# Editing a minibinder against the regulatory protein RecX

A tryptophan on a β-strand marked this site on the regulatory protein RecX from unclassified Chloroflexota, with a phenylalanine nearby and charged residues around them. A 91-residue minibinder was modelled against it.

Target sequence, possibly a single domain: MQENSEGLLDNDETILVMVHKRIRKRAGYDLDSEDITRALGELGYPLTEDEVLEGLGHLKREGYIRAFEDTDETVRRNPRIVRYWGLEITPEGAMKAIDLMNQFRYGA

Starting binder: MSMEEKVELVKEFIASAAEALRSGKKTKKQVARAFYIVAAIALPNDPDVVFNLTKELVNLEKPESNEKLAEKFIEIGQKLLKLVEELKAKQ

Computed backbone of the complex, before any changes:
């Protein structure tokens, strides 16, 4: 199977690369989804907070990151996640992020 | 930061955070985020331990009172303190 030849990243992939970059610069700070949203906007990848939350949820489910979840306490049934915090990358996530960065570099 | 300073940091944090919980000045969520930062400073080489202790705190069911919440927080904080004291003893 041929991979994407252009190296364009979807939202999940872009978010994972950003988490990887931010984790490497973290000095004991709690990294959260708001930090990721801000960092992406600064680099010209403007995702909404809801798009970032959705992507972080996918990445967590796939085992690429771990995080704590804040939910909206005003909703008693099926509360929505409004923030991920304490973001960490797993070994699998770090390897994937590195592969994606190499793919993007060669594709550009 | 020396291990002695880390022990004192953790002791001071447990006392102040427990009081903030008792008085209602801080929520469990606020204390859990502060706990994560303090634990990461105190145990920089044990990220899984830091995460799991914080998870215990995040997953606490809200008890009948702020006093009961503070008591449960202190139990988790004492686990952190014990680990930091054990590392100090190994130096």
């Amino acid at each position: 199977m041929q991979e994407n030849s252009e190296g364009l990243l979807d939202n999940d992939e872009t978010i994972l690369v950003m988490v990887h970059k931010r984790i490497r610069k973290r000095a004991g700070y709690d990294l959260d989804s708001e930090d990721i949203t801000r960092a992406l906007g600064e680099l010209g990848y403007p995702l909404t907070e809801d798009e970032v939350l959705e992507g972080l949820g996918h990445l967590k489910r796939e085992g690429y990151i771990r995080a704590f979840e804040d939910t909206d306490e005003t909703v008693r049934r099926n509360p929505r996640i409004v923030r991920y915090w304490g973001l960490e990358i797993t070994p699998e996530g770090a390897m994937k992020a590195i592969d994606l960065m190499n793919q993007f570099r060669y594709g550009a | 930061m020396s291990m002695e300073e880390k022990v004192e940091l953790v002791k001071e944090f447990i006392a102040s955070a427990a009081e903030a919980l008792r008085s209602g000045k801080k929520t469990k969520k606020q204390v859990a985020r502060a706990f994560y930062i303090v634990a990461a400073i105190a145990l920089p080489n044990d990220p899984d331990v830091v995460f799991n202790l914080t998870k215990e705190l995040v997953n606490l069911e809200k008890p009948e009172s702020n006093e009961k919440l503070a008591e449960k927080f202190i139990e988790i904080g004492q686990k952190l303190l014990k680990l930091v004291e054990e590392l100090k003893a190994k130096q």

The binder's second and third helices faced the target's Trp85 and Phe68. All structures and binding outcomes here were computed, and none was measured. Each variant was built from and compared with the running best, initially the starting design. Edited residues belong to the binder, and their contact partners to the target.

## Lys29Phe and Phe51Leu

In helix 2, Lys29 formed a salt bridge with Glu73 and a hydrogen bond to the Thr71 backbone. In helix 3, Phe51 lay against Arg66, Ala67 and Phe68. Replacing both was predicted to weaken binding, and no reliable pose emerged. Losing either the charge or the broad aromatic ring could have been responsible.

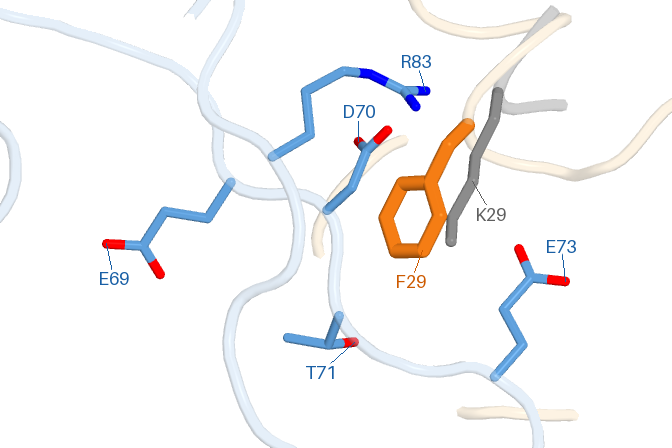
Lys29Phe near target Asp70, Thr71 and Glu73, with the old side chain gray, the new one orange and target residues blue. Dashes in these pictures mark polar contacts in a single prediction; the text goes by what most predictions agree on, which may be fewer bonds.

## Phe51Val and Lys55Ile

This variant changed Phe51 together with Lys55, which also rested on Phe68. Predicted binding weakened sharply, and the binder could not be placed with confidence. Two β-branched residues may have covered Phe68 poorly or strained the helix.

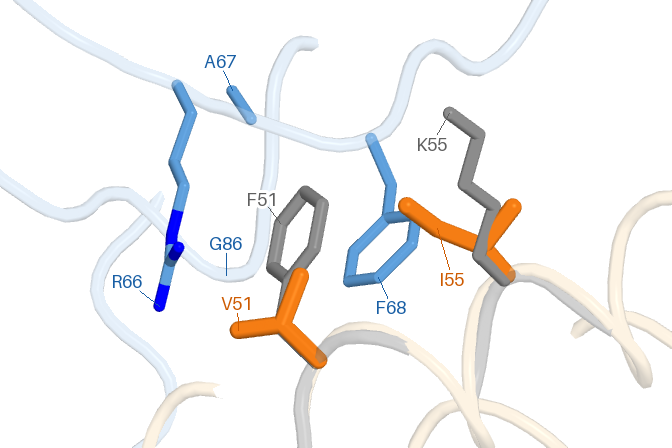
Phe51Val and Lys55Ile, overlaid on the earlier pose, beside target Arg66, Ala67 and Phe68.

## Arg33Glu and Pro47Ser

Arg33 lay on Trp85 and paired with Asp30 and Asp32, close to the like-charged Arg83. Pro47 made a backbone hydrogen bond to Arg66. Together the edits were predicted to strengthen binding, and this variant became the running best.

Glu33 stayed on Trp85 and paired with Arg83, but now neighboured the acidic Asp30 and Asp70. Ser47 kept the backbone bond. With one charge conflict traded for another, the contacts did not reveal which edit helped.

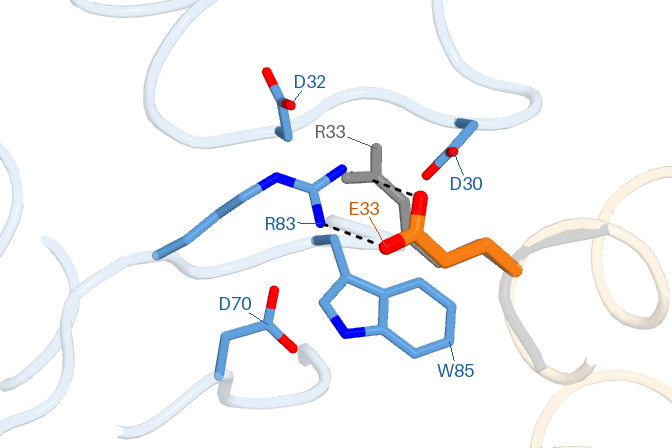
Arg33Glu among target Asp30, Asp32, Arg83 and Trp85.

## Lys29Arg and Ala40Gly

Lys29 still paired with Glu73, while Ala40, in helix 2, had no lasting contact. Binding was predicted to strengthen, and both edits were carried forward.

Arg29 settled against Asp70, Gly40 grazed Ala27, and the binder's Ile37 and Ile41 gained contact with Gly28. A closer fit to that target loop may have helped, although neither edit was isolated.

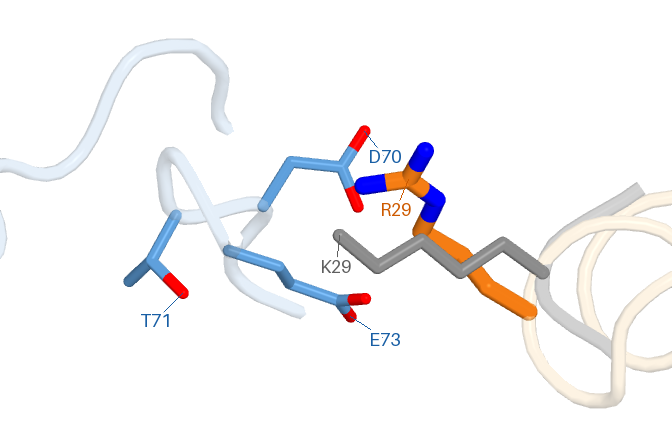
Lys29Arg beside target Asp70, Thr71 and Glu73.

## Gly40Lys

Gly40 only brushed Ala27. Lysine here was predicted to strengthen binding and joined the running best.

Lys40 made just glancing contact with Ala27 and Tyr29, too little to explain the gain. It may have steadied helix 2, since lysine favors helices more than glycine does.

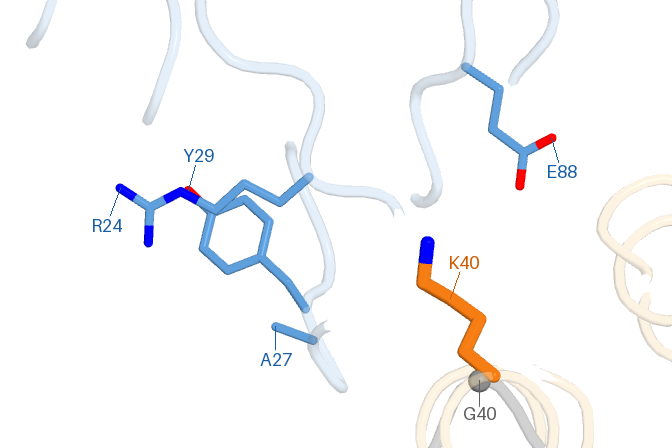
Gly40Lys near target Ala27, Tyr29 and Glu88.

## Phe51Ser

The ring of Phe51 spanned Arg66, Ala67 and Phe68. Serine was predicted to weaken binding greatly and left no dependable pose. This single edit suggested that the patch needed a large nonpolar side chain, consistent with the earlier leucine and valine variants.

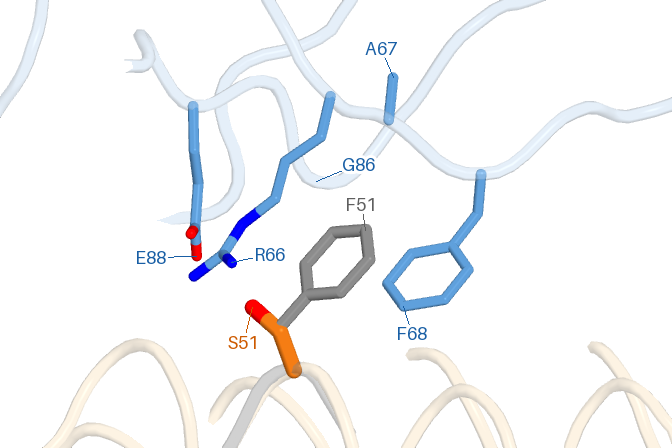
Phe51Ser, overlaid on the earlier pose, facing target Arg66, Ala67 and Phe68.

## Glu33Arg and Gly77Ala

Glu33 paired with Arg83 and lay against Trp85 and the like-charged Asp30. Gly77, in helix 4, had no regular target contact. Predicted binding was essentially unchanged, so the running best stood.

Arg33 regained its salt bridges with Asp30 and Asp32, and the binder's Arg29 picked up Glu73 and the Thr71 backbone. Ala77 stayed clear of the target.

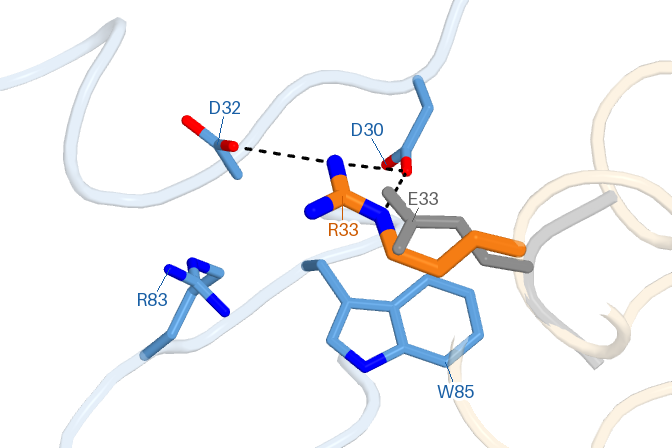
Glu33Arg with target Asp30, Asp32, Arg83 and Trp85.

## Glu33Arg

Here Glu33, the partner of Arg83, was changed alone. The edit made no appreciable difference to predicted binding and was not kept.

Arg33 again covered Trp85 and paired with both aspartates, at the price of sitting near Arg83. Either charge apparently found both a partner and a conflict. The earlier gain from Arg33Glu with Pro47Ser therefore could not simply be credited to charge reversal.

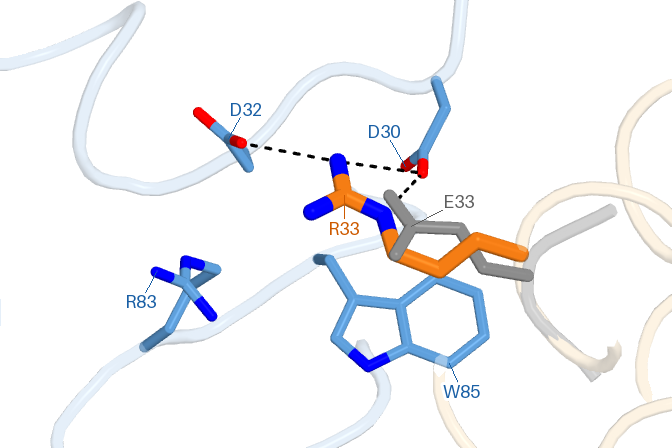
Glu33Arg between target Asp30, Asp32 and Arg83, beside Trp85.

## Lys55Tyr

Lys55 leaned on Phe68. With tyrosine, binding was predicted to stay about level, and lysine was retained. Tyr55 touched the same residue, so its ring seemed to offer little beyond lysine's hydrocarbon stem.

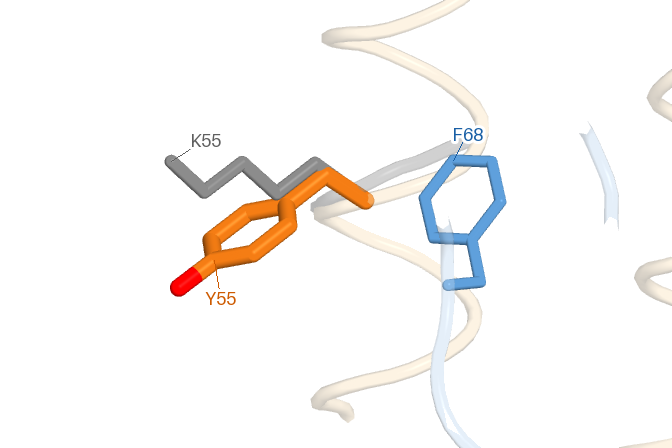
Lys55Tyr next to target Phe68.

## Arg29Gln and Glu33Asp

In the running best, Arg29 formed a salt bridge with Asp70, close to Arg83, while Glu33 touched Asp30, Arg83 and Trp85. These edits were predicted to weaken binding substantially.

Gln29 hydrogen-bonded to Asp70 without a charge, and the shorter Asp33 kept Arg83 and Trp85 but no longer packed against Asp30. Lost charge pairing and reach may have contributed, though such modest changes did not fully explain the drop.

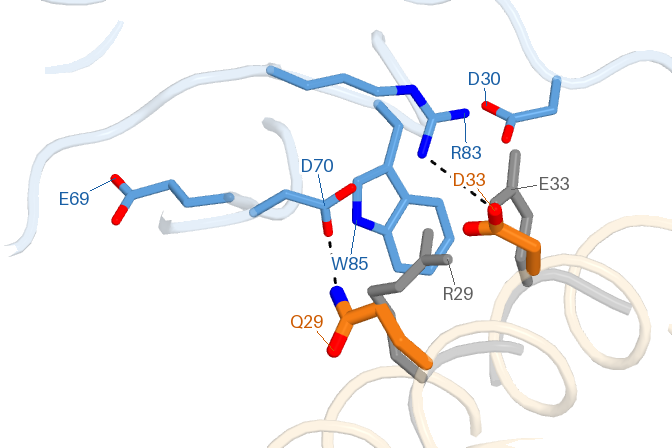
Glu33Asp and Arg29Gln near target Asp30, Asp70, Arg83 and Trp85.

## Tyr36Leu and Lys55Arg

Tyr36, in helix 2, touched Asp30, Phe68, Trp85 and Gly86 and hydrogen-bonded to Glu88. Lys55 contacted Phe68. The prediction for this pair was weaker binding.

Arg55 preserved its contact, whereas Leu36 reached only Trp85. Loss of the tyrosine's ring and hydroxyl was the likelier cause.

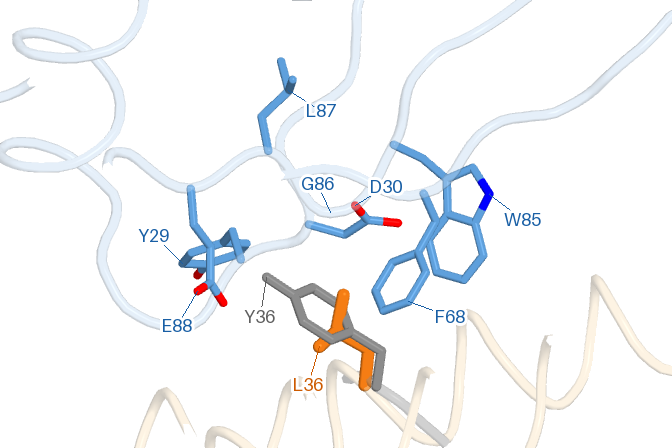
Tyr36Leu among target Asp30, Phe68, Trp85 and Glu88.

## Glu33Arg and Asn59Ser

Glu33, between Asp30 and Arg83, was changed along with Asn59, a helix 3 residue with no persistent contact. Binding was predicted to remain much the same, and neither edit was adopted.

Arg33 behaved as before, and Ser59 stayed off the target. The binder's Lys55 lost touch with Phe68, hinting that this contact was minor.

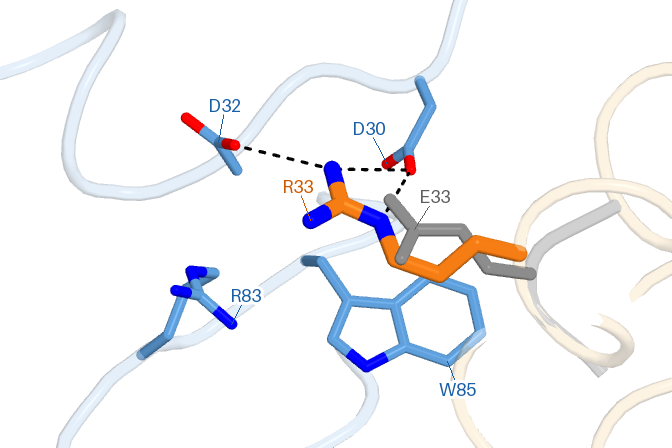
Glu33Arg beside target Asp30, Asp32, Arg83 and Trp85.

## Arg29Gly and Lys40His

Arg29 paired with Asp70, and Lys40 skimmed Ala27 and Tyr29. Changing both was predicted to weaken binding.

Gly29 lost steady contact with the target. His40 lay against Tyr29 and hydrogen-bonded to Glu88, while the binder's Tyr36 exchanged Asp30 for Tyr29. These additions may not have offset a missing salt bridge and a more flexible helix.

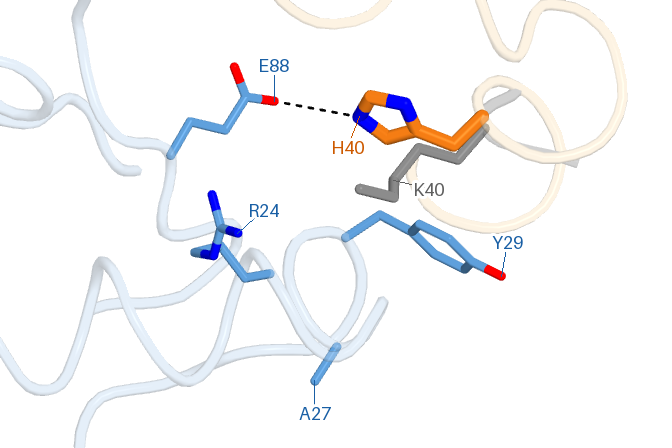
Lys40His near target Ala27, Tyr29 and Glu88.

## Glu33Arg and Val84Ala

This variant altered Glu33, on Trp85, and Val84, which had no stable contact from helix 4. Predicted binding held steady, leaving the running best in place. Arg33 again swapped Arg83 for the aspartates in a seemingly even trade, and Ala84 remained outside the interface.

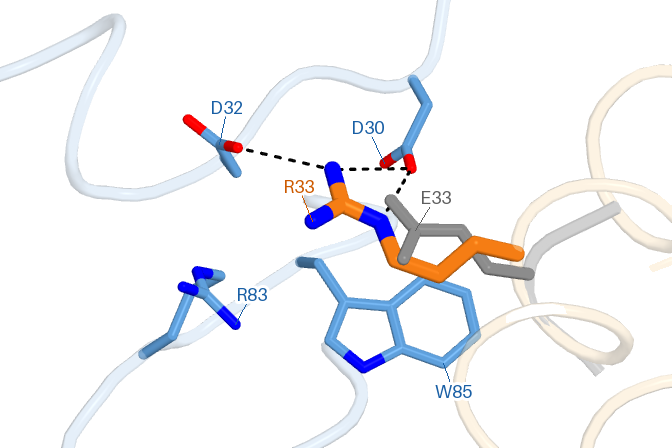
Glu33Arg facing target Asp30, Asp32, Arg83 and Trp85.

## Tyr36Leu and Asp48Ala

Tyr36 bridged the two target aromatics and Glu88, while Asp48, in helix 3, formed a salt bridge with Arg66. Binding was predicted to weaken severely, and the pose became uncertain. The drop exceeded that of the other Leu36 variant, suggesting that the salt bridge mattered too, although Asp48Ala was not tried alone.

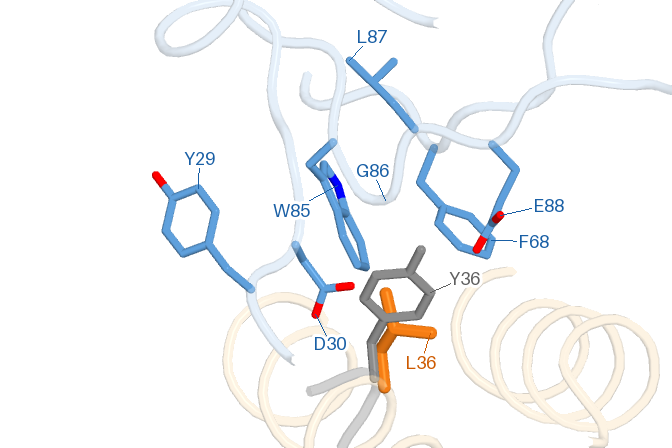
Tyr36Leu beside target Phe68, Trp85, Gly86 and Glu88.

## Lys55Arg

Lys55, resting on Phe68, was now changed by itself. No real shift in binding was predicted, and the edit was not retained. Arg55 kept the same contact, which pointed to Tyr36Leu as the source of the loss when the two were combined.

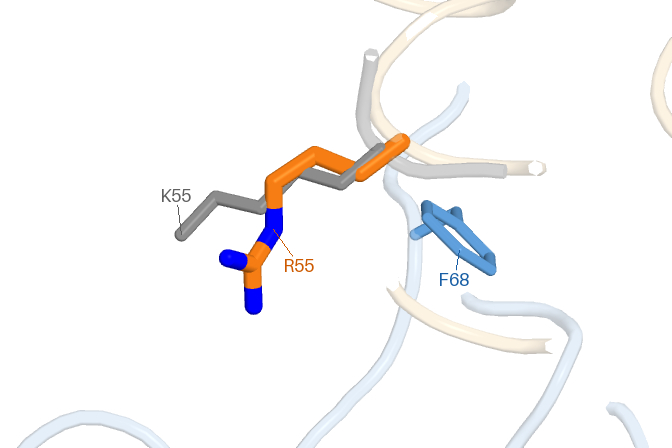
Lys55Arg against target Phe68.

## Ala32Leu and Glu33Trp

Ala32 and Glu33 both sat against Trp85, with Glu33 also bridging to Arg83. Enlarging them was predicted to weaken binding markedly.

Both new residues touched Trp85, and Trp33 hydrogen-bonded to Asp30. However, the salt bridge disappeared and the binder's Thr54 and Val58 came away from Trp85. The extra bulk probably crowded helix 3 off the ring.

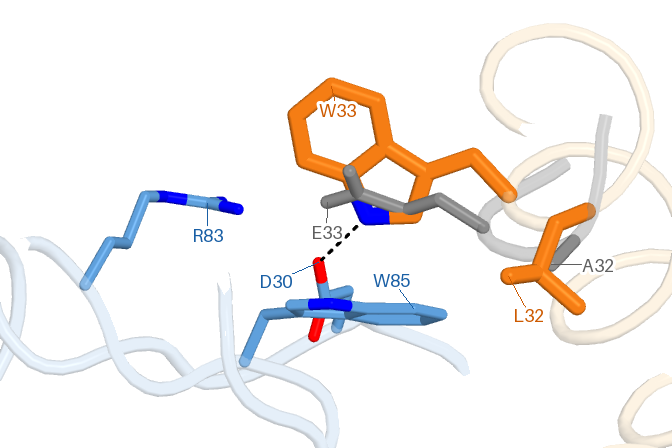
Glu33Trp and Ala32Leu near target Asp30, Arg83 and Trp85.

## The final design

The best design overall was the one reached with Gly40Lys. Relative to the start it carried Lys29Arg, Arg33Glu, Ala40Lys and Pro47Ser. It was predicted to bind far more strongly, with a confidently modelled interface.

Final binder: MSMEEKVELVKEFIASAAEALRSGKKTKRQVAEAFYIVAKIALPNDSDVVFNLTKELVNLEKPESNEKLAEKFIEIGQKLLKLVEELKAKQ

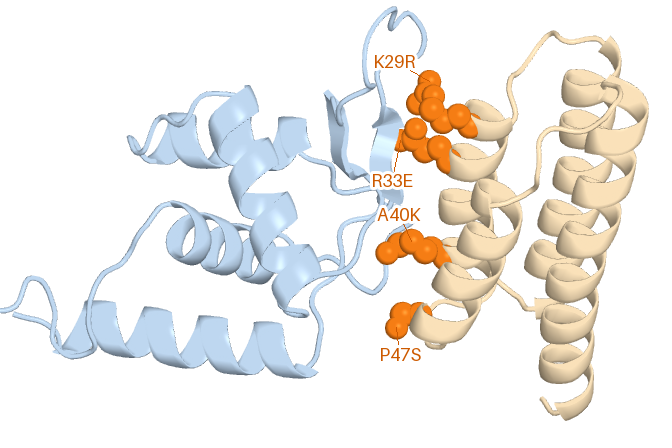
The whole final complex, with the target pale blue, the binder pale orange and side chains that differ from the start as orange spheres.

## What this target wants

The predictions favored covering the target's Phe68 and Trp85 with aromatics at two binder positions: phenylalanine at 51, and tyrosine at 36, whose hydroxyl also reached Glu88. Binder Ala32, Thr54 and Val58 completed the fit around Trp85, while Ile37 and Ile41 met the Gly28 loop.

At the rim, the favored design paired binder Arg29 with Asp70 and binder Asp48 with Arg66, and held Ser47 and a helix-friendly Lys40. Position 33 accepted a long side chain of either charge, and position 55 accepted lysine, arginine or tyrosine.

The predictions argued against shrinking Phe51 or Tyr36 and against adding bulk at 32 and 33 together. Variants that removed the charge at 29 or 48 also fared worse, though always alongside another edit.